Substitutions in an antibody Fv directed at FlbD

The target was the flagellar protein FlbD from the PVC group of bacteria, and the binder was an antibody Fv. All structures and binding effects described here were predicted by computation, not measured at the bench.

Target sequence: MIKVTDLHGVEYSLNAEQIEKVEQNPDTQIMLLNGHRYYVRESIDDIMARVIQYRAACNAARFVSAVEEQKE

Starting Fv: VH: EVQLVESGGGLVQPGGSLKLSCAASGFTFSPAWIHWVRQASGKGLEWVGRIKSKHNNYATAYAASMRGRLTISRDDSKNTAFLQMNSLKSDDTAMYYCVISERSTDIQWGQGTLVTVSS VL: DIVMTQSPLSLSVTPGEPASISCRSSQSLDLDDDYSGLEWYLQKPGQSPQPLIYLASFLKSGVPDRFSGSGSGTDFTLKIIRVEAEDAGTYYCMQSKDDPYTFGQGTRLEIK

Predicted structure:
Amino acid sequence: MIKVTDLHGVEYSLNAEQIEKVEQNPDTQIMLLNGHRYYVRESIDDIMARVIQYRAACNAARFVSAVEEQKE
Amino acid sequence: EVQLVESGGGLVQPGGSLKLSCAASGFTFSPAWIHWVRQASGKGLEWVGRIKSKHNNYATAYAASMRGRLTISRDDSKNTAFLQMNSLKSDDTAMYYCVISERSTDIQWGQGTLVTVSS
Amino acid sequence: DIVMTQSPLSLSVTPGEPASISCRSSQSLDLDDDYSGLEWYLQKPGQSPQPLIYLASFLKSGVPDRFSGSGSGTDFTLKIIRVEAEDAGTYYCMQSKDDPYTFGQGTRLEIK
């Protein structure tokens, strides 16, 4: 999940795993795989950074869990 | 403070060319879309074209009446957009406005520059 | 091209009274998520147009809240609750959904 802000200023979370396309129009538009489109206040670069951080955190958590299961 | 200053207008004969400039300051230029809008004296507003940002590969669009005679370009290092007009006709006489938008909330209009096409 | 039609083309209003301007489009201006690609501008005599409303109903910062926009699909309305002398000028709607962007023909608002 990544946090985003709608054009009214209301924060909410989107499923980053379902993002198909992010484009400027002229506000940032996020299109999900189900065809739903969301306009957000964040820039494209902000959204890209949040998606990268989300995926990095997910991968780190999987590795840590596997290592901890095997210690002691 | 945001400022948009158009320049390059003036008197030109039919068939001539002009290059208009739009210099911007006081905001982040590179993510903005740049539009040109014109208004003949005593008439309404007419959109003539737009250039998008780097995120959109600088894609351009033009009004059908202007296609083939206009080229919109930009130089993000100078915060400046350009409107090259060729094969000018007398009905191209108008005030030409630069309009900049980064988001729906960040729309700004310049003061305009007058183009007069007269034989 | 999407045709934008305003009505009335001219309006004369007594100070303090309401005003209403209609804008119709030849095609739906609906965007996903209940937004419409419609803007309202005011052009005062001798000035460049100034933005009033974006996305059909969002007030531009610094615009008095006596202005409001409404509508969706093909029918949009700009309303002024109580008109003031400074509101005089020509009002334009513009669609920003599809290229080419197109304006309505304008509505001249005069204050009696």
């Amino acid at each position: 999940m990544i946090k985003v802000t709608d054009l009214h200023g209301v924060e909410y979370s989107l499923n980053a795993e379902q993002i198909e396309k992010v484009e400027q129009n002229p506000d940032t538009q996020i299109m999900l795989l189900n065809g739903h489109r969301y306009y957000v206040r964040e820039s494209i670069d902000d959204i890209m950074a949040r998606v990268i951080q989300y995926r990095a955190a997910c991968n780190a958590a999987r590795f840590v869990s596997a290592v901890e299961e095997q210690k002691e | 403070e945001v400022q948009l200053v158009e320049s390059g207008g003036g008197l030109v004969q039919p068939g001539g060319s002009l290059k208009l400039s739009c210099a911007a300051s006081g905001f982040t230029f590179s993510p903005a879309w740049i539009h040109w809008v014109r208004q003949a004296s005593g008439k309404g507003l007419e959109w003539v074209g737009r250039i998008k940002s780097k995120h959109n590969n600088y894609a351009t669009a033009y009004a059908a009446s202007m296609r083939g005679r206009l080229t919109i370009s930009r130089d993000d290092s100078k915060n400046t957009a350009f409107l090259q007009m060729n094969s000018l006709k007398s009905d191209d006489t108008a005030m030409y406005y630069c309009v900049i938008s980064e988001r729906s909330t960040d729309i700004q209009w310049g003061q305009g520059t007058l183009v007069t096409v007269s034989s | 091209d999407i045709v934008m039609t305003q009505s009335p083309l001219s309006l004369s209003v007594t100070p303090g009274e309401p005003a209403s301007i209609s804008c119709r489009s030849s095609q739906s201006l609906d965007l996903d998520d209940d937004y419409s690609g419609l803007e309202w501008y005011l052009q005062k005599p001798g000035q460049s147009p100034q933005p009033l409303i974006y996305l059909a109903s969002f007030l531009k910062s610094g615009v008095p809240d006596r202005f409001s926009g409404s509508g969706s699909g093909t029918d949009f309305t700009l309303k002024i609750i109580r008109v003031e002398a400074e509101d005089a000028g020509t009002y334009y709607c513009m669609q920003s959904k599809d290229d080419p962007y197109t304006f309505g023909q304008g509505t001249r608002l005069e204050i009696k």

The site comprised target strand residues Q24, Q29 and G35 to Y39, and loop residues L7, H8 and N25 to D27. Binder residues carry H: (heavy chain) or L: (light chain) and are numbered sequentially along each chain; residues without a prefix are the target's. Initially the heavy chain mainly covered Q24 to D27, while the light chain met L7, H8 and R37 to Y39.

(1) The L:F58Y + L:K97F variant's affinity was estimated to be lower than that of the starting design, the first running best. L:F58 in CDR-L2 had rested against L7 and H8, whereas L:K97 in CDR-L3 had no lasting contact. The variant could not be placed reliably on the target, so neither the added hydroxyl nor the lost charge could be singled out.

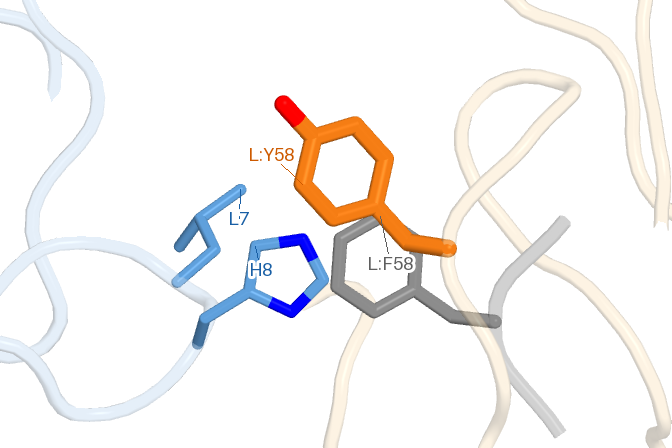
L:F58Y beside target L7 and H8, with the old side chain gray, the new one orange and target residues blue. Only one of the repeated predictions is pictured each time, with dashes for its possible hydrogen bonds; a bond that most other predictions lack is treated as absent in the text.

(2) H:S104V + L:K97F was classified as affinity-reducing in the prediction. H:S104 in CDR-H3 had hydrogen-bonded to D27 through both backbone and side chain. Valine lacks that hydroxyl, but no dependable binding geometry emerged to show whether this mattered. The starting design was kept.

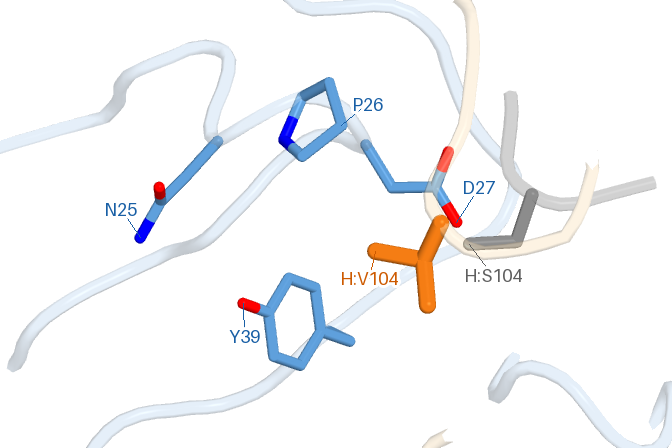
H:S104V with target N25, P26, D27 and Y39.

(3) Under L:D32N + L:D33E, both in CDR-L1, interaction with the target was predicted to be favoured. L:D32 had formed a salt bridge with R37; the neutral asparagine instead hydrogen-bonded to the R37 backbone and touched Y39. L:D33 had contacted Y38 and bonded to its backbone, while glutamate found no stable partner. An amide may suit this strand better than a charge, although the substitutions were not separated. The pair became the running best.

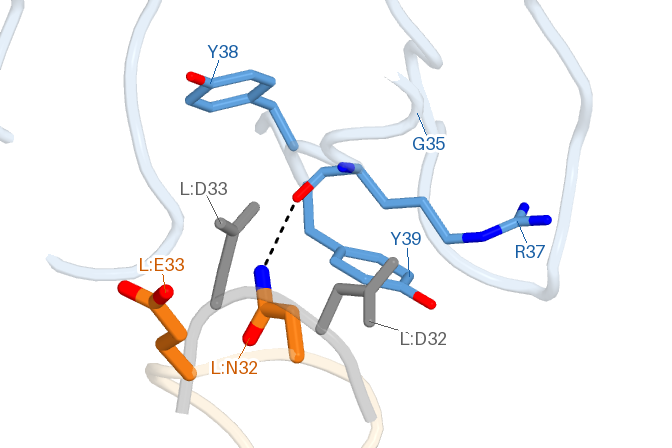
L:D32N + L:D33E with target G35, R37, Y38 and Y39.

(4) Benchmarked against the running best, H:S104V + L:K60F ranked higher for predicted binding. Valine retained its backbone bond to D27 and nestled against L7, D27 and Y39, plausibly supplying nonpolar surface that serine lacked. Position L:60 in CDR-L2 made no steady contact before or after.

The binder also shifted. H:P31, H:W33 and H:S53 lost contacts with Q24, while H:R103 reached D27, L:N32 reached H36, and L:L31 formed a backbone-to-backbone bond with R37. Since H:S104V had fared worse in variant 2, its value probably depended on the accompanying residues. Both substitutions were carried forward.

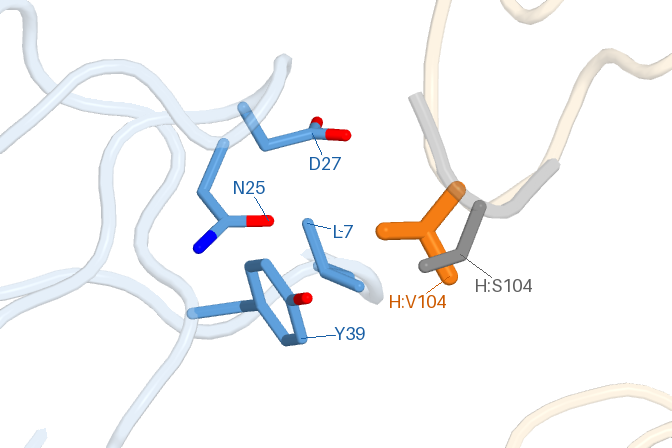
H:S104V with target L7, N25, D27 and Y39, the old binder overlaid on the new pose.

(5) With H:W33F + L:K97F in place, the target was predicted to be engaged better than by the running best. The smaller CDR-H1 ring still lay against N25 and P26. L:K97 by now had a backbone bond to R37; phenylalanine preserved it and also leaned on R37, though L:E33 lost a contact with Y38. Replacing a positive charge near arginine with a ring could be favourable, but L:K97F had also appeared in two poorer variants and was never tested alone. This pair joined the running best.

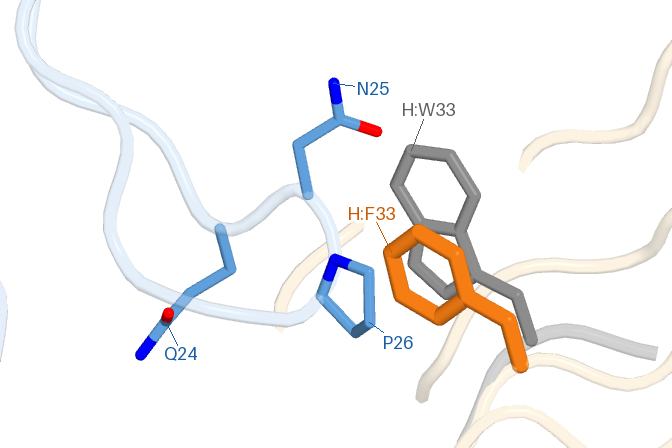
H:W33F with target Q24, N25 and P26.

(6) The affinity of H:R103P + H:T105A was estimated to be far below that of the running best. In CDR-H3, H:R103 had lain against D27 and H:T105 had grazed L7. The variant had no trustworthy placement. Proline may have distorted the loop beside H:V104, besides removing a positive charge near an aspartate.

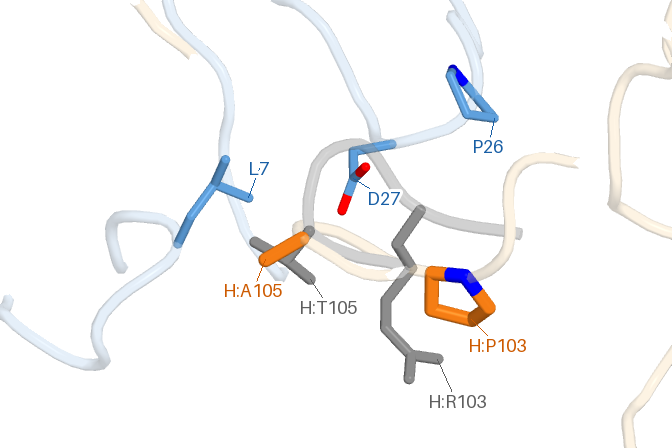
H:R103P + H:T105A overlaid on the earlier design's pose, with target L7, P26 and D27.

(7) H:F33H + L:Y54W was predicted to be strongly affinity-reducing. Histidine still met N25 and P26, but with a more polar ring. The framework residue L:Y54 had both touched and hydrogen-bonded to H8; tryptophan touched L7 and H8 without that bond. L:Y35 also traded its bond to the Y39 backbone for one to D6. The lost bonds may have outweighed the new contacts, which included L:L31 on Y39.

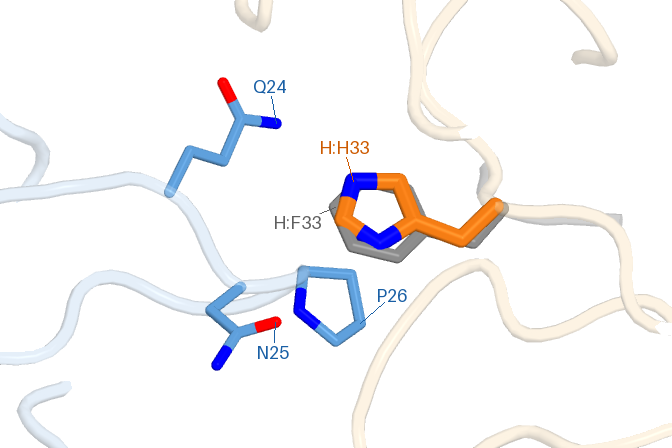
H:F33H with target Q24, N25 and P26.

(8) Under H:V104I + L:F58Y, the computed interaction was essentially unaffected. Isoleucine kept the contacts with L7 and Y39 and the backbone bond to D27, while its side chain met P26 in place of D27. Tyrosine sat against H8 as phenylalanine had. Both conservative substitutions appeared tolerable here, but neither was adopted.

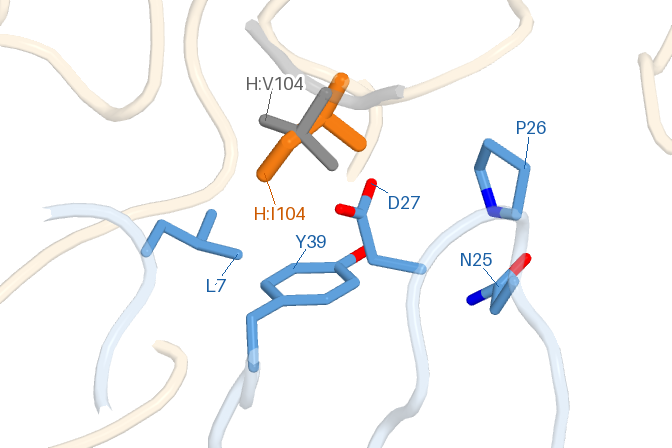
H:V104I with target L7, N25, P26, D27 and Y39.

(9) Against the running best, L:N32Q + L:L55M ranked lower for predicted binding. Glutamine stayed against H36 and Y38 but lost asparagine's bond to the R37 backbone, perhaps because its amide reached too far. Methionine in CDR-L2 kept leucine's contact with Y39. L:Y35 again switched from the Y39 backbone to D6, and a new salt bridge between L:D98 and R37 did not rescue the variant.

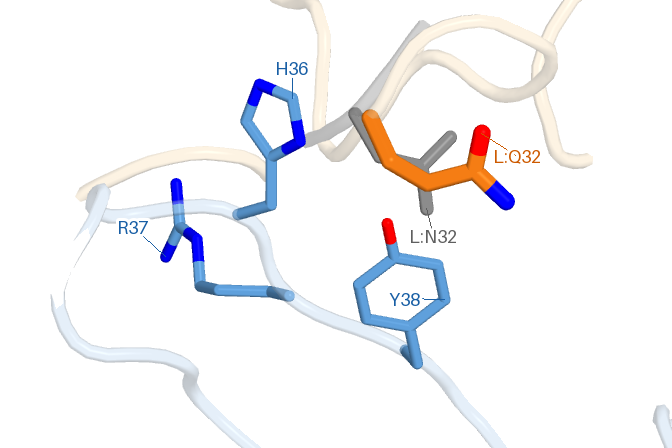
L:N32Q with target H36, R37 and Y38.

(10) With H:F33Y + L:F58S, the modelled target was engaged far worse than by the running best. Tyrosine kept the N25 and P26 contacts and added a bond to the Q24 backbone, while serine replaced ring contact with H8 by a hydrogen bond. However, the bonds from L:Y54 to H8 and from L:Y35 to the Y39 backbone disappeared. Removing the ring at L:58 may have unsettled these tyrosines.

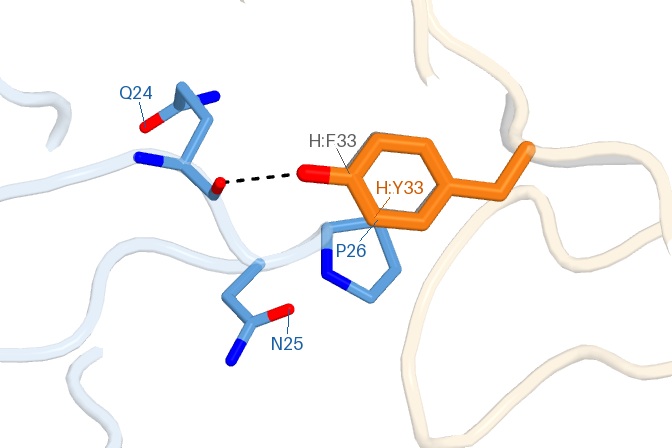
H:F33Y with target Q24, N25 and P26.

(11) The H:H55F + L:N32Q variant's estimated affinity was lower than that of the running best. H:H55 in CDR-H2 had rested on Q24, which phenylalanine only brushed. Glutamine lost H36 and the R37 backbone bond, bonding instead to the Y39 backbone, while L:Y35 moved from there to L7. The longer amide may have displaced its neighbour.

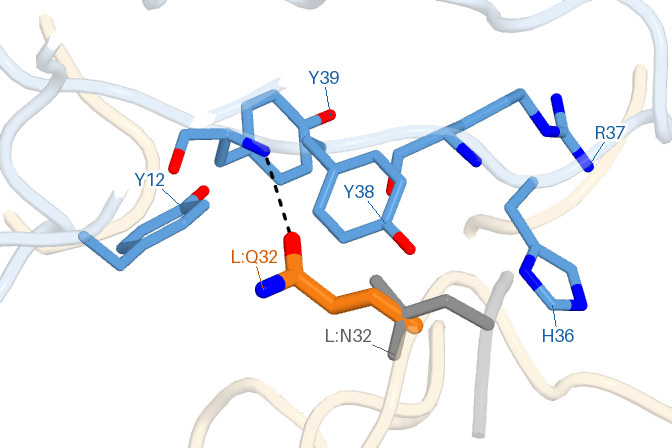
L:N32Q with target Y12, H36, R37, Y38 and Y39.

(12) L:N32Y + L:Y35D was classified as strongly affinity-reducing in the prediction. Tyrosine at L:32 kept H36 and Y38 but made no bond to R37. Aspartate at L:35 scarcely reached H8 and lost the Y39 backbone bond. CDR-L1 thus gave up two bonds to the target strand, a likely cause of the decline. The L:Y54 bond to H8 and the H:H55 contact with Q24 also vanished.

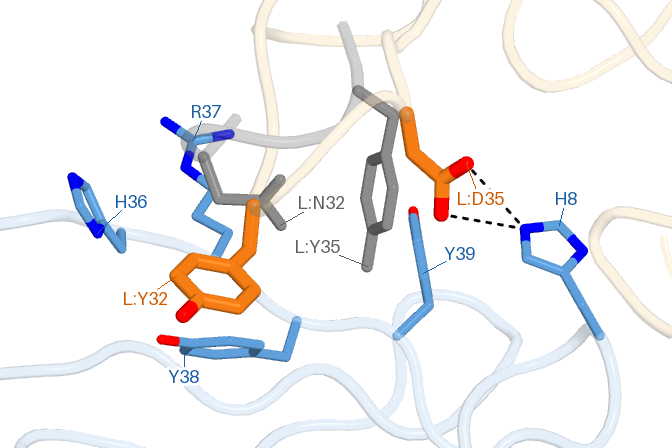
L:N32Y + L:Y35D with target H8, H36, R37, Y38 and Y39.

(13) Under L:L31M + L:L55Y, interaction was predicted to be heavily disfavoured. L:L31 had lain against R37 and paired with its backbone, and L:L55 had touched Y39. A bulky tyrosine might crowd Y39, but the variant's position was too uncertain to establish a cause.

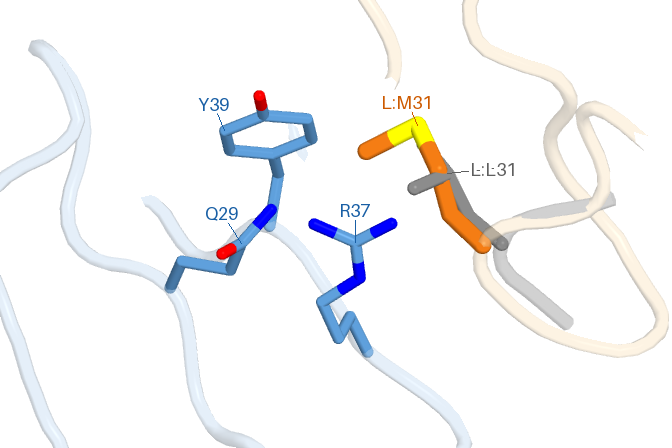
L:L31M overlaid on the earlier design's pose, with target Q29, R37 and Y39.

(14) Benchmarked against the running best, H:N56Y + L:Y54L ranked far lower for predicted binding. The pair removed the CDR-H2 amide that bonded to the Q24 backbone and the tyrosine that bonded to H8. No credible complex emerged, possibly because polar anchors on both chains were lost together.

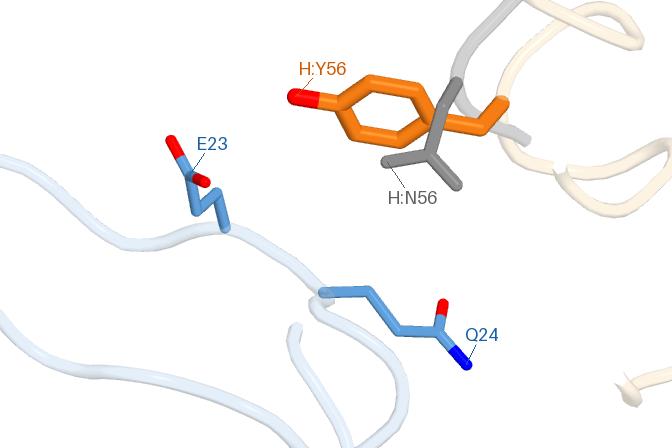
H:N56Y with target E23 and Q24.

(15) With H:R103D + L:L31P, the target was expected to be engaged far worse than by the running best. Aspartate put a negative charge where arginine had met D27, and proline removed the backbone NH at a position that had paired with R37. Either could have been disruptive, but no reliable arrangement was found to confirm this.

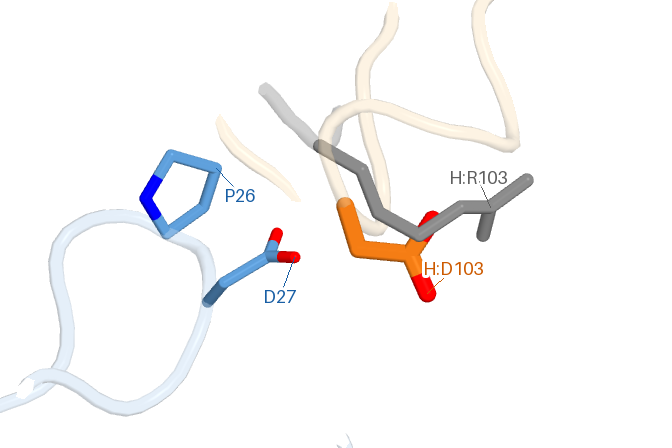
H:R103D with target P26 and D27.

(16) The affinity of H:F33Q + L:F97Q was estimated to be lower than that of the running best. Glutamine at H:33 only skimmed N25 and P26, and glutamine at L:97 kept the backbone bond to R37 but lost the ring's contact. Flexible amides seemed to cover these surfaces less well than rings, despite a new L:D98 salt bridge with R37 and an H:V104 contact with P26.

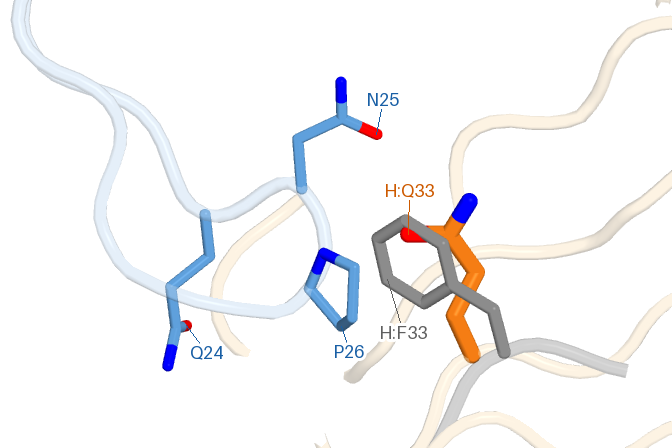
H:F33Q with target Q24, N25 and P26.

The best design overall was variant 5, carrying H:W33F + H:S104V + L:D32N + L:D33E + L:K60F + L:K97F. Its predicted binding was far better than the start's, and its interface was modelled with confidence.

Final Fv: VH: EVQLVESGGGLVQPGGSLKLSCAASGFTFSPAFIHWVRQASGKGLEWVGRIKSKHNNYATAYAASMRGRLTISRDDSKNTAFLQMNSLKSDDTAMYYCVISERVTDIQWGQGTLVTVSS VL: DIVMTQSPLSLSVTPGEPASISCRSSQSLDLNEDYSGLEWYLQKPGQSPQPLIYLASFLFSGVPDRFSGSGSGTDFTLKIIRVEAEDAGTYYCMQSFDDPYTFGQGTRLEIK

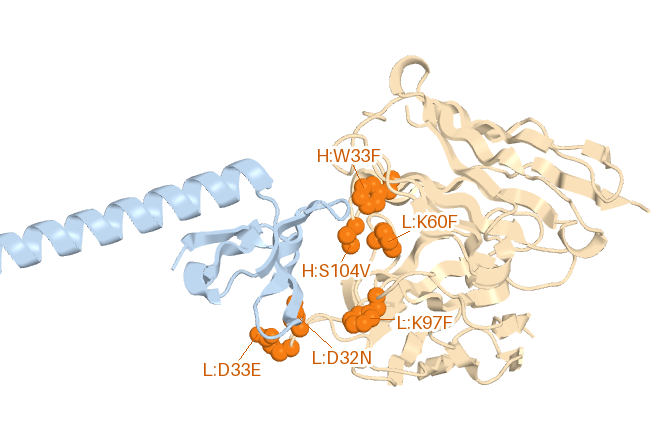
The whole final complex, with the target pale blue, the binder pale orange and side chains that differ from the start as orange spheres.

Because substitutions came in pairs, the preferences at single positions remained inferences. Along target H36 to Y39, the predictions favoured backbone hydrogen bonds, supplied by L:L31, a short amide at L:32 and tyrosine at L:35, with phenylalanine at L:97 against R37 and leucine at L:55 against Y39. At H8 they favoured a hydrogen-bonding tyrosine at L:54 and a ring at L:58. On the heavy chain they favoured valine or isoleucine at H:104 against L7 and Y39, arginine at H:103 beside D27, phenylalanine at H:33 over N25 and P26, and H:H55 and H:N56 at Q24.

They argued against longer side chains at L:32, more polar ones at H:33, proline at L:31 or H:103, and an acid beside D27. Salt bridges to R37 and added hydrogen bonds elsewhere did not ensure better predicted binding, and every variant seen to lose the bond from L:Y35 to the Y39 backbone fared worse.